# Fitting a helical minibinder to a Rhodococcus flavoprotein

This site on a flavoprotein from an unclassified Rhodococcus posed a mixed chemical problem. Exposed aromatic side chains lay beside charged residues and loops rich in glycine and proline, so a binder had to cover greasy surface without stranding the polar groups around it. All structures and binding effects described here were predicted by computer, not measured.

Target sequence: MNSDGTGRSRLLYVVTGGFQAALALDRVAAAQHGGRFEVQVILTKSAQRFLTRVALGALAQRAPLIDAFDEYDHALHVELADWADGVIVHPATMDFVARLAHGFGNSPAMLAVQCTRAPVVVCPSLPPGGALNEGYRDNVRRLSLRDNVSVVAPVSGISASSGSEGIGVCVPFEQALSALADLKSDMLE

Starting minibinder, 65 residues: SYEALIAEALREVRRARSAEELEEVAARYMPRILAGDLSDPRNRAMLESFANEFDFFYDEKLARQ

This is the structural model for those sequences.
């Protein structure tokens, strides 16, 4: 909980992926609008192919970070875990979900998410057939046992090209924000 | 139509043989895709499905490098 008297929550926003990163500018702007959040973005190296740190820095309140240990000479994960009042992973790859479920700490963002006591909302984005995979289902079940983690189930995609169903499309970012508020409220009981 | 545009872009995504080719597809199609009427929820859903599928292939190509 942000208790500095401003009423603004500190949001760690983990931005993954290629094309999805290009959509993140609007999401950061929405989260910061009206002083709702102070946002710290952390980007994968591949995300920078679609959204540069400089471009994002033009509207972000905090300088964007790269999710790589070799970019920093200090314990970034400790800083992020202590700083965050909430964490959103949007989208979360099937791989990210698996690593989180099994206690991996192989990037600053992953390790911060493993270590933080703040509420963490994970919004999966899955390949075709991913939602039916038993391993994925087990991983989501394992995550549901953690008091500070909420997995927001993806929705069925409407494919224009094949009519294929079962594509696990990540929920809208505003739904991730709502889920974070709900989880935070539940934890304060 | 927006549906036809997304279908065309997806065909190019599926033909791409490298992460670099996928980046080129994105650069070619992104202006047209984002110029669509995104206040229409069906168009927005198609955009989100496209982005999801694009990134599945992109992550696959990066893993092979």
């Amino acid at each position: 909980m942000n208790s500095d008297g401003t009423g603004r929550s500190r949001l760690l926003y983990v931005v993954t992926g290629g094309f999805q990163a290009a959509l993140a500018l609007d999401r950061v702007a929405a989260a910061q609008h009206g002083g709702r959040f102070e946002v710290q973005v952390i980007l994968t190296k591949s995300a920078q192919r679609f959204l540069t740190r400089v471009a994002l820095g033009a509207l972000a309140q905090r300088a964007p970070l790269i999710d790589a240990f070799d970019e920093y000479d200090h314990a970034l994960h400790v800083e992020l875990a202590d700083w965050a009042d909430g964490v959103i992973v949007h989208p979360a790859t099937m791989d990210f979900v698996a690593r989180l479920a099994h206690g991996f700490g192989n990037s600053p963002a992953m390790l911060a998410v493993q270590c933080t006591r703040a509420p963490v909302v994970v919004c999966p984005s899955l390949p075709p057939g991913g939602a039916l995979n038993e391993g994925y289902r087990d991983n989501v079940r394992r995550l549901s046992l953690r008091d500070n983690v909420s997995v927001v189930a993806p929705v069925s995609g409407i494919s224009a090209s094949s009519g294929s169903e079962g594509i696990g499309v990540c929920v809208p970012f505003e739904q991730a924000l709502s889920a974070l508020a709900d989880l935070k409220s539940d934890m304060l009981e | 139509s927006y549906e036809a545009l997304i279908a065309e872009a997806l065909r190019e995504v599926r033909r791409a043989r490298s992460a670099e080719e996928l980046e080129e597809v994105a650069a070619r199609y992104m202006p047209r895709i984002l110029a669509g009427d995104l206040s229409d929820p069906r168009n927005r859903a198609m955009l989100e499905s496209f982005a999801n599928e694009f990134d599945f292939f992109y992550d696959e190509k990066l893993a092979r490098q």

The binder's second and third helices gathered around the target's F19, while its D55 hydrogen-bonded to the target backbone from G18 to Q20. Each variant was compared with the reference, the best design up to that point. Substitutions always refer to the binder.

## The aromatic patch and its borders

The first variant, A26Y/F50Y, changed residues in the second and third helices that both rested against target F19. It was predicted to be harmless and was not adopted. Both tyrosines kept that contact, and Y26 also reached target F50 and hydrogen-bonded to its backbone. Losses elsewhere, including a bond from binder N52 to the target backbone, may have offset the gains.

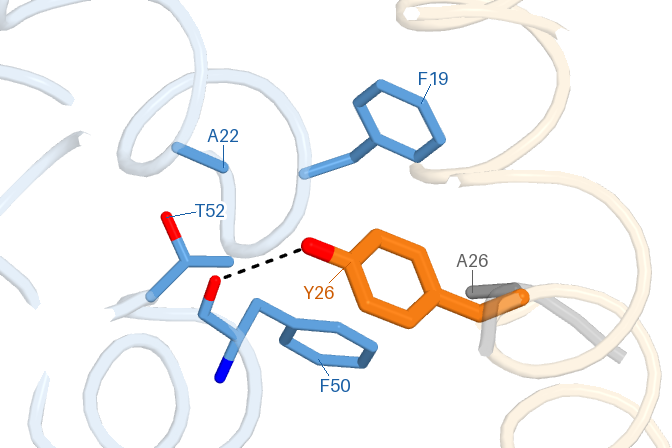
A26Y beside target F19, A22 and F50, with the old side chain gray, the new one orange and the target's residues blue. Throughout, dashed lines are the polar contacts of just the one model drawn; some don't hold up in repeat predictions, and the text doesn't count them.

S49A altered a third-helix serine that grazed target G157, I158 and V169. The predicted effect was neutral, so the reference stayed. Alanine still brushed I158 and V169, suggesting that the hydroxyl had contributed little.

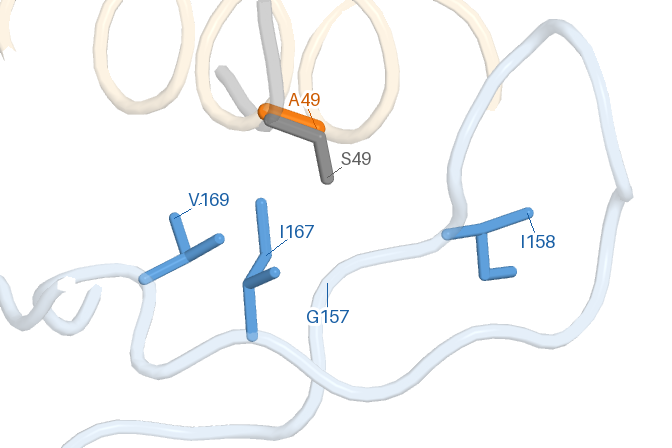
S49A near target G157, I158 and V169.

F56M/Y58I replaced two third-helix rings, the first lying on target P127 and the second on target G18 and F50. The pair was predicted to be harmful. No reliable binding arrangement emerged, perhaps because flat packing surface had been lost, though neither substitution could be blamed individually.

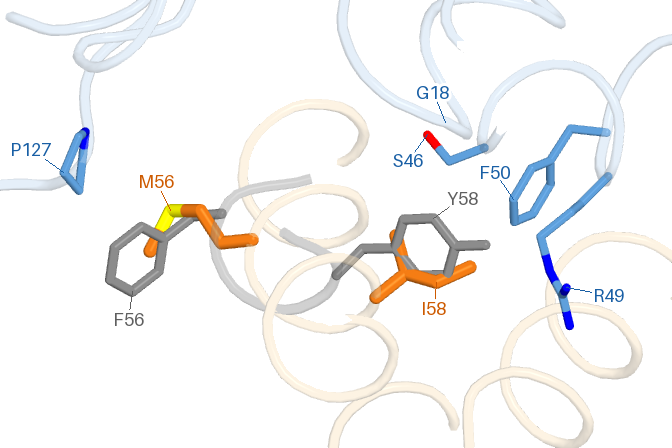
F56M/Y58I with target G18, F50 and P127.

In the second helix, M30Q replaced a methionine touching target F19 and A22. It was predicted to be very helpful and became the reference. Glutamine stayed against F19 and hydrogen-bonded to the backbone of target F50. A side chain of similar length with a polar tip probably suited this border between aromatic surface and exposed backbone.

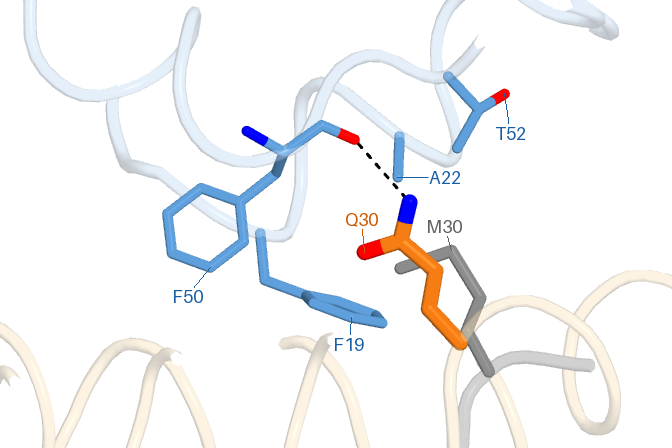
M30Q among target F19, A22 and F50.

E48S/F50V changed a third-helix glutamate that formed a salt bridge with target R27, along with the ring against target F19. The prediction was strongly harmful, and the complex could not be modelled with confidence. Losing the charge pair, the aromatic contact or both could have been responsible.

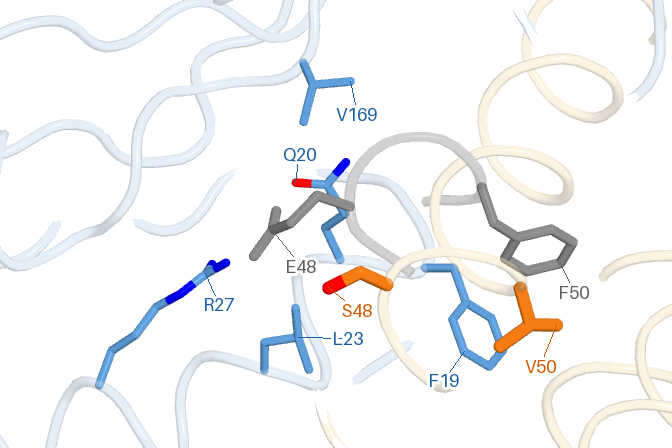
E48S/F50V with target F19, Q20 and R27.

S49P/F50V combined the same valine with a change to the serine, which in this reference touched target I158 and hydrogen-bonded to its backbone. This too was predicted to be very harmful and gave no dependable placement. Proline can disrupt a helix, but the shared valine was also a suspect.

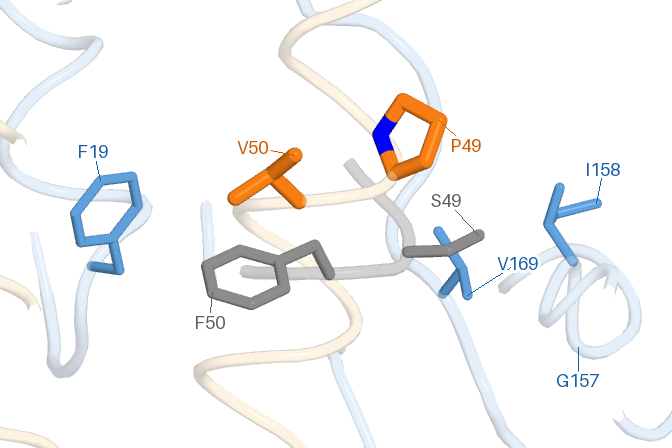
S49P/F50V near target F19, I158 and V169.

## The third helix, from loops to aromatic patch

F57H/D59Y altered two residues with no lasting hold on the target. Together they were predicted to be helpful and were carried forward. The binder settled into a different position, with H57 only skimming target S161. Y59 hydrogen-bonded to the backbone of target G17 and lay against G17, S125, L126 and P127, while binder E60 met target P128. The tyrosine looked like the main contributor, although this pair could not establish that.

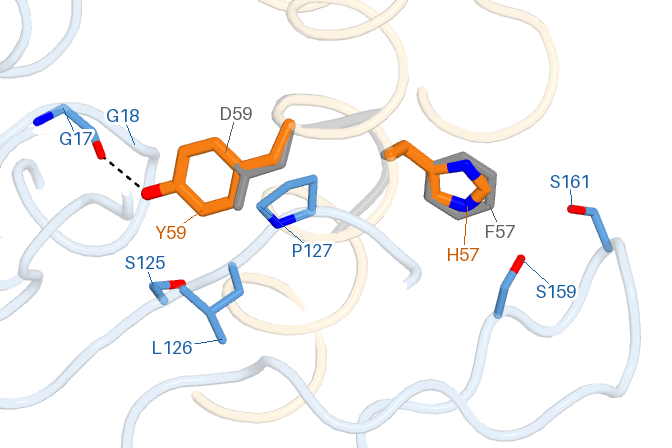
F57H/D59Y with target G17, S125, P127 and S161, the old binder superimposed on the new pose.

F50L, made alone, exchanged the binder's ring against target F19 for an aliphatic side chain. It was predicted to be severely harmful. Leucine made no persistent contact with the target. Since tyrosine had been tolerated and both valine variants had fared badly, the position seemed to need an aromatic ring's reach and shape.

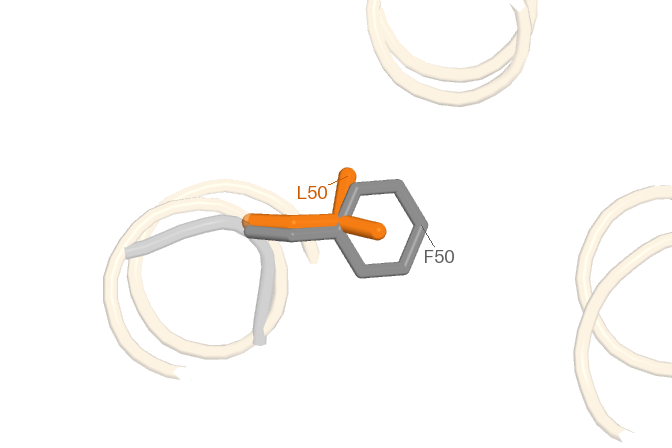
F50L, with the old binder superimposed on the new pose and no target residue close enough to draw.

R44K/F54H changed an arginine without a stable target partner and a phenylalanine touching target F19 and F50. The prediction was helpful, making this the new reference. H54 kept both contacts, K44 remained unengaged, and binder A51 regained contact with target F19. Binder Q30 lost its backbone hydrogen bond, so that bond was apparently dispensable. The contacts did not clearly explain the gain.

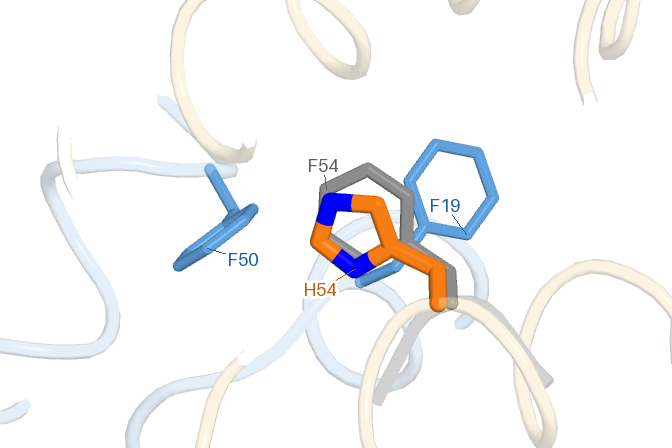
F54H against target F19 and F50.

## Both flanks of the interface

A26H/L34Q returned to the second helix, where the alanine now touched target F19 and F50 and the leucine grazed target A22 and L23. Considerable harm was predicted. H26 kept both contacts and hydrogen-bonded to the backbone of target F50, and Q34 stayed peripheral, but binder Q30 and A51 lost contact with target A22 and Q20, respectively. Bulk alone was an unlikely cause, given the earlier tyrosine at 26, and replacing L34 might have unsettled the binder itself.

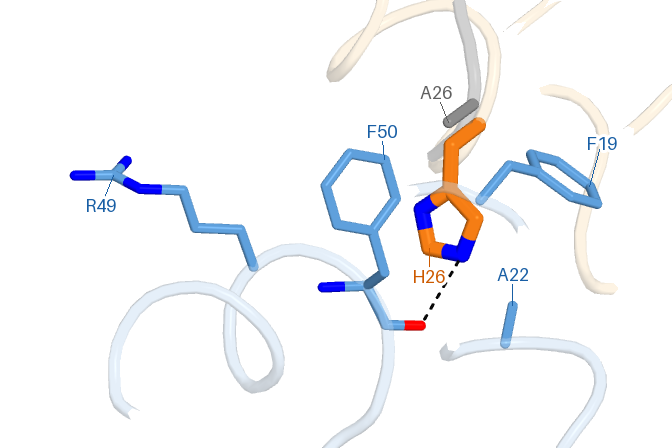
A26H with target F19, A22 and F50.

E60R reversed the charge of a third-helix residue resting on target P128. It was predicted to be highly harmful. Arginine found no regular partner, and binder F56 lost contact with target G166, suggesting a looser fit along these loops.

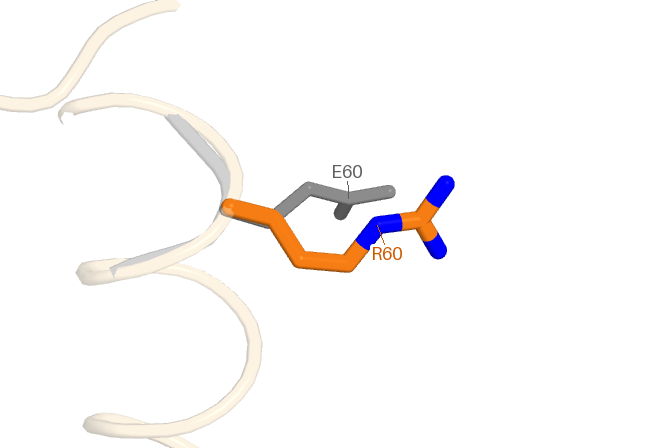
E60R, with the old binder superimposed on the new pose and no target residue within drawing range.

D55W/Y59I replaced two third-helix residues bonded to the target backbone. The aspartate had bonded to F19 and Q20, and the tyrosine to G17 while covering S125 through P127. This variant was predicted to be very harmful. The binder moved, with W55 hydrogen-bonding to target T16 and G17 and reaching P91 and T93, while I59 only brushed T93. The new contacts apparently could not replace the original network.

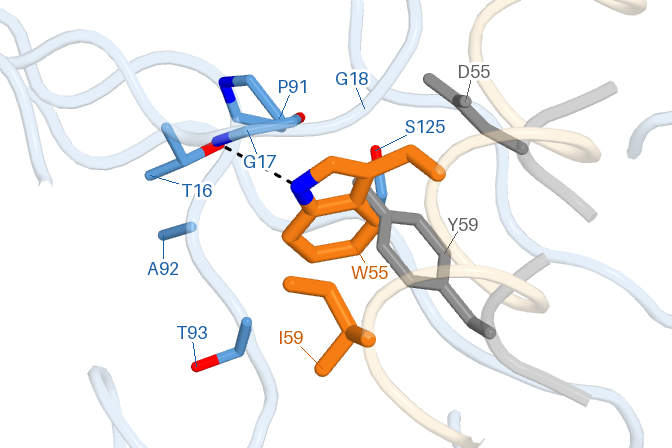
D55W/Y59I among target T16, G17, P91 and T93.

F56V shrank a ring that now lay against target P128 and G166. A large harmful effect was predicted. Valine touched target P127 and I167 instead, and binder E48 lost a hydrogen bond to target Q20. A short, branched side chain probably could not span these loops as the ring had.

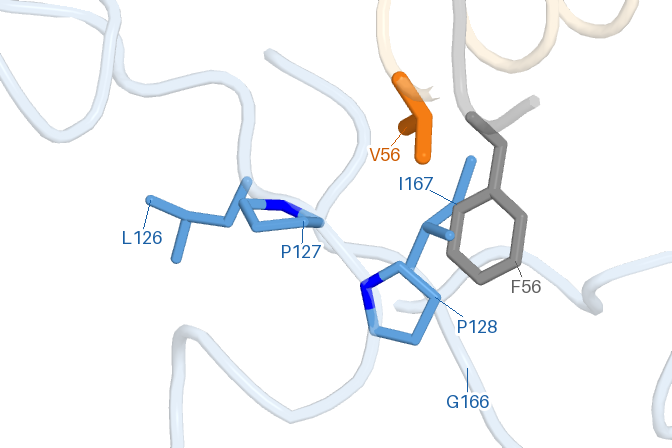
F56V with target P127, P128, G166 and I167.

## The polar rim and the second helix

N52L replaced a third-helix asparagine that hydrogen-bonded to target Q20 and touched target V169. It was predicted to be strongly harmful. Leucine contacted target I167 and V169, but the binder was displaced and its E48 lost both target Q20 and R27. Despite new backbone bonds elsewhere, removing the amide seemed to undo a polar network.

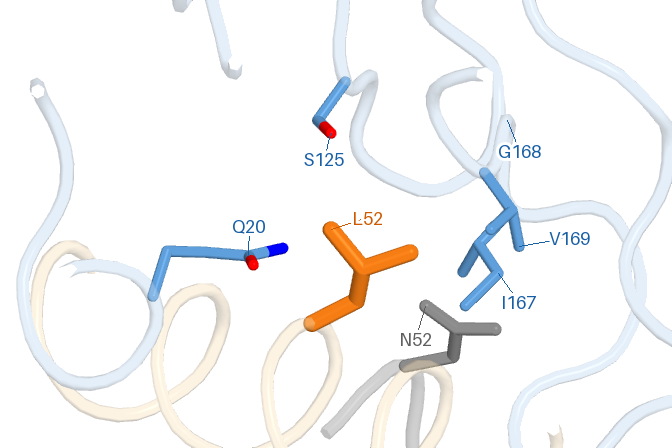
N52L near target Q20, I167 and V169.

A26K put a lysine in place of the alanine against target F19 and F50. The modelled effect was severely harmful, with no trustworthy complex. A positive charge beside those rings and near target R49 may have been unwelcome where neutral tyrosine had been accommodated.

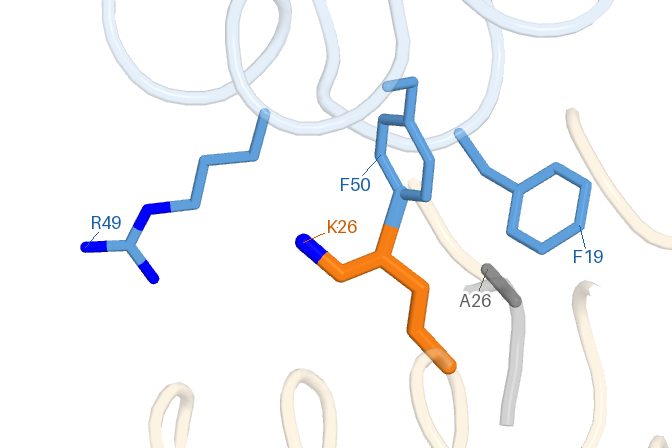
A26K beside target F19, R49 and F50.

E48I removed the carboxylate that hydrogen-bonded to target Q20 and paired with target R27. This was predicted to be very harmful too. Isoleucine did not engage the target, and binder A51 lost contact with Q20. Together with the earlier serine variant, this pointed to a need for an acidic side chain here.

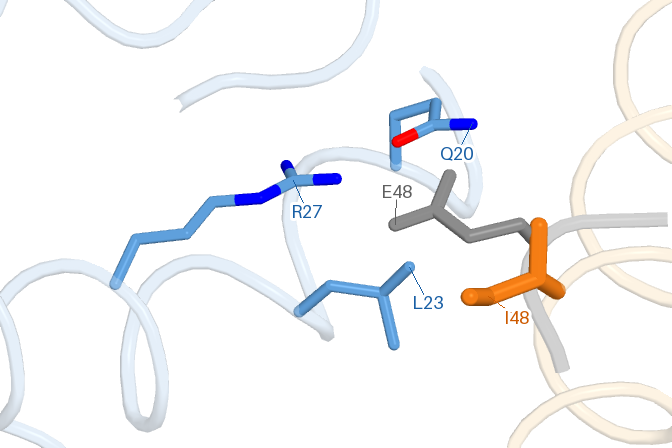
E48I facing target Q20, L23 and R27.

I33L changed a second-helix residue that had no consistent target contact. It was predicted to be helpful and was kept. Leucine made only a glancing contact with target F19, too little to explain the gain clearly. Its greater preference for helices may have contributed.

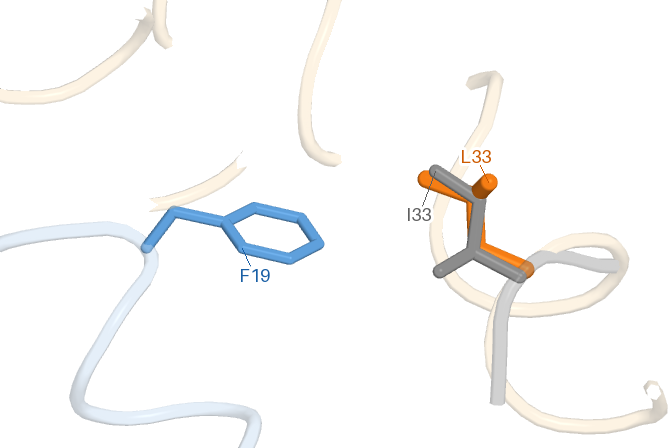
I33L near target F19.

Y59D restored the starting aspartate in place of the tyrosine that bonded to the backbone of target G17 and covered target S125 through P127. The reversal was predicted to be highly harmful. Aspartate merely skimmed target G17 and T93, and binder E48 and N52 both lost their bonds to target Q20. This isolated change supported the tyrosine's role in the earlier F57H/D59Y gain.

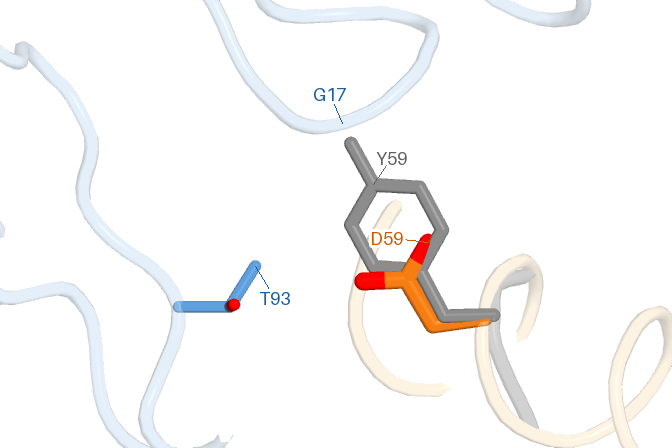
Y59D with target G17 and T93, the old binder superimposed on the new pose.

## The whole interface

The best design carried M30Q, I33L, R44K, F54H, F57H and D59Y, and was predicted to bind far better than the start. In its confidently modelled interface, binder K44 also formed a salt bridge with target D26.

Final sequence: SYEALIAEALREVRRARSAEELEEVAARYQPRLLAGDLSDPRNKAMLESFANEHDFHYYEKLARQ

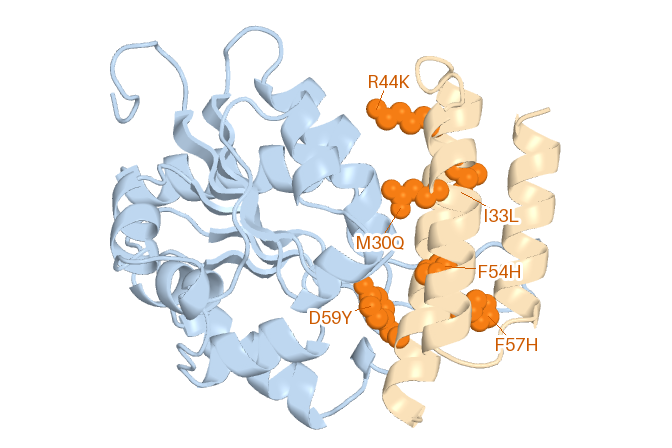
The final complex, with the target pale blue, the binder pale orange and side chains that differ from the start as orange spheres.

Around the target's F19 and F50, the predictions favored an aromatic ring at binder position 50, glutamine at 30 and leucine at 33, and accommodated alanine at 26 and histidine at 54. Along the target's loops, they favored phenylalanine at binder position 56, tyrosine at 59 and glutamate at 60. At the polar rim, they favored binder E48 and N52 facing target Q20, with E48 also paired to R27. Binder D55 and Y58 appeared worth keeping, though each was replaced only as part of a pair.

The predictions argued against trading the rings at binder positions 50, 56 and 59 for smaller side chains, making 48 or 52 hydrophobic, or placing a positive charge at 26 or 60.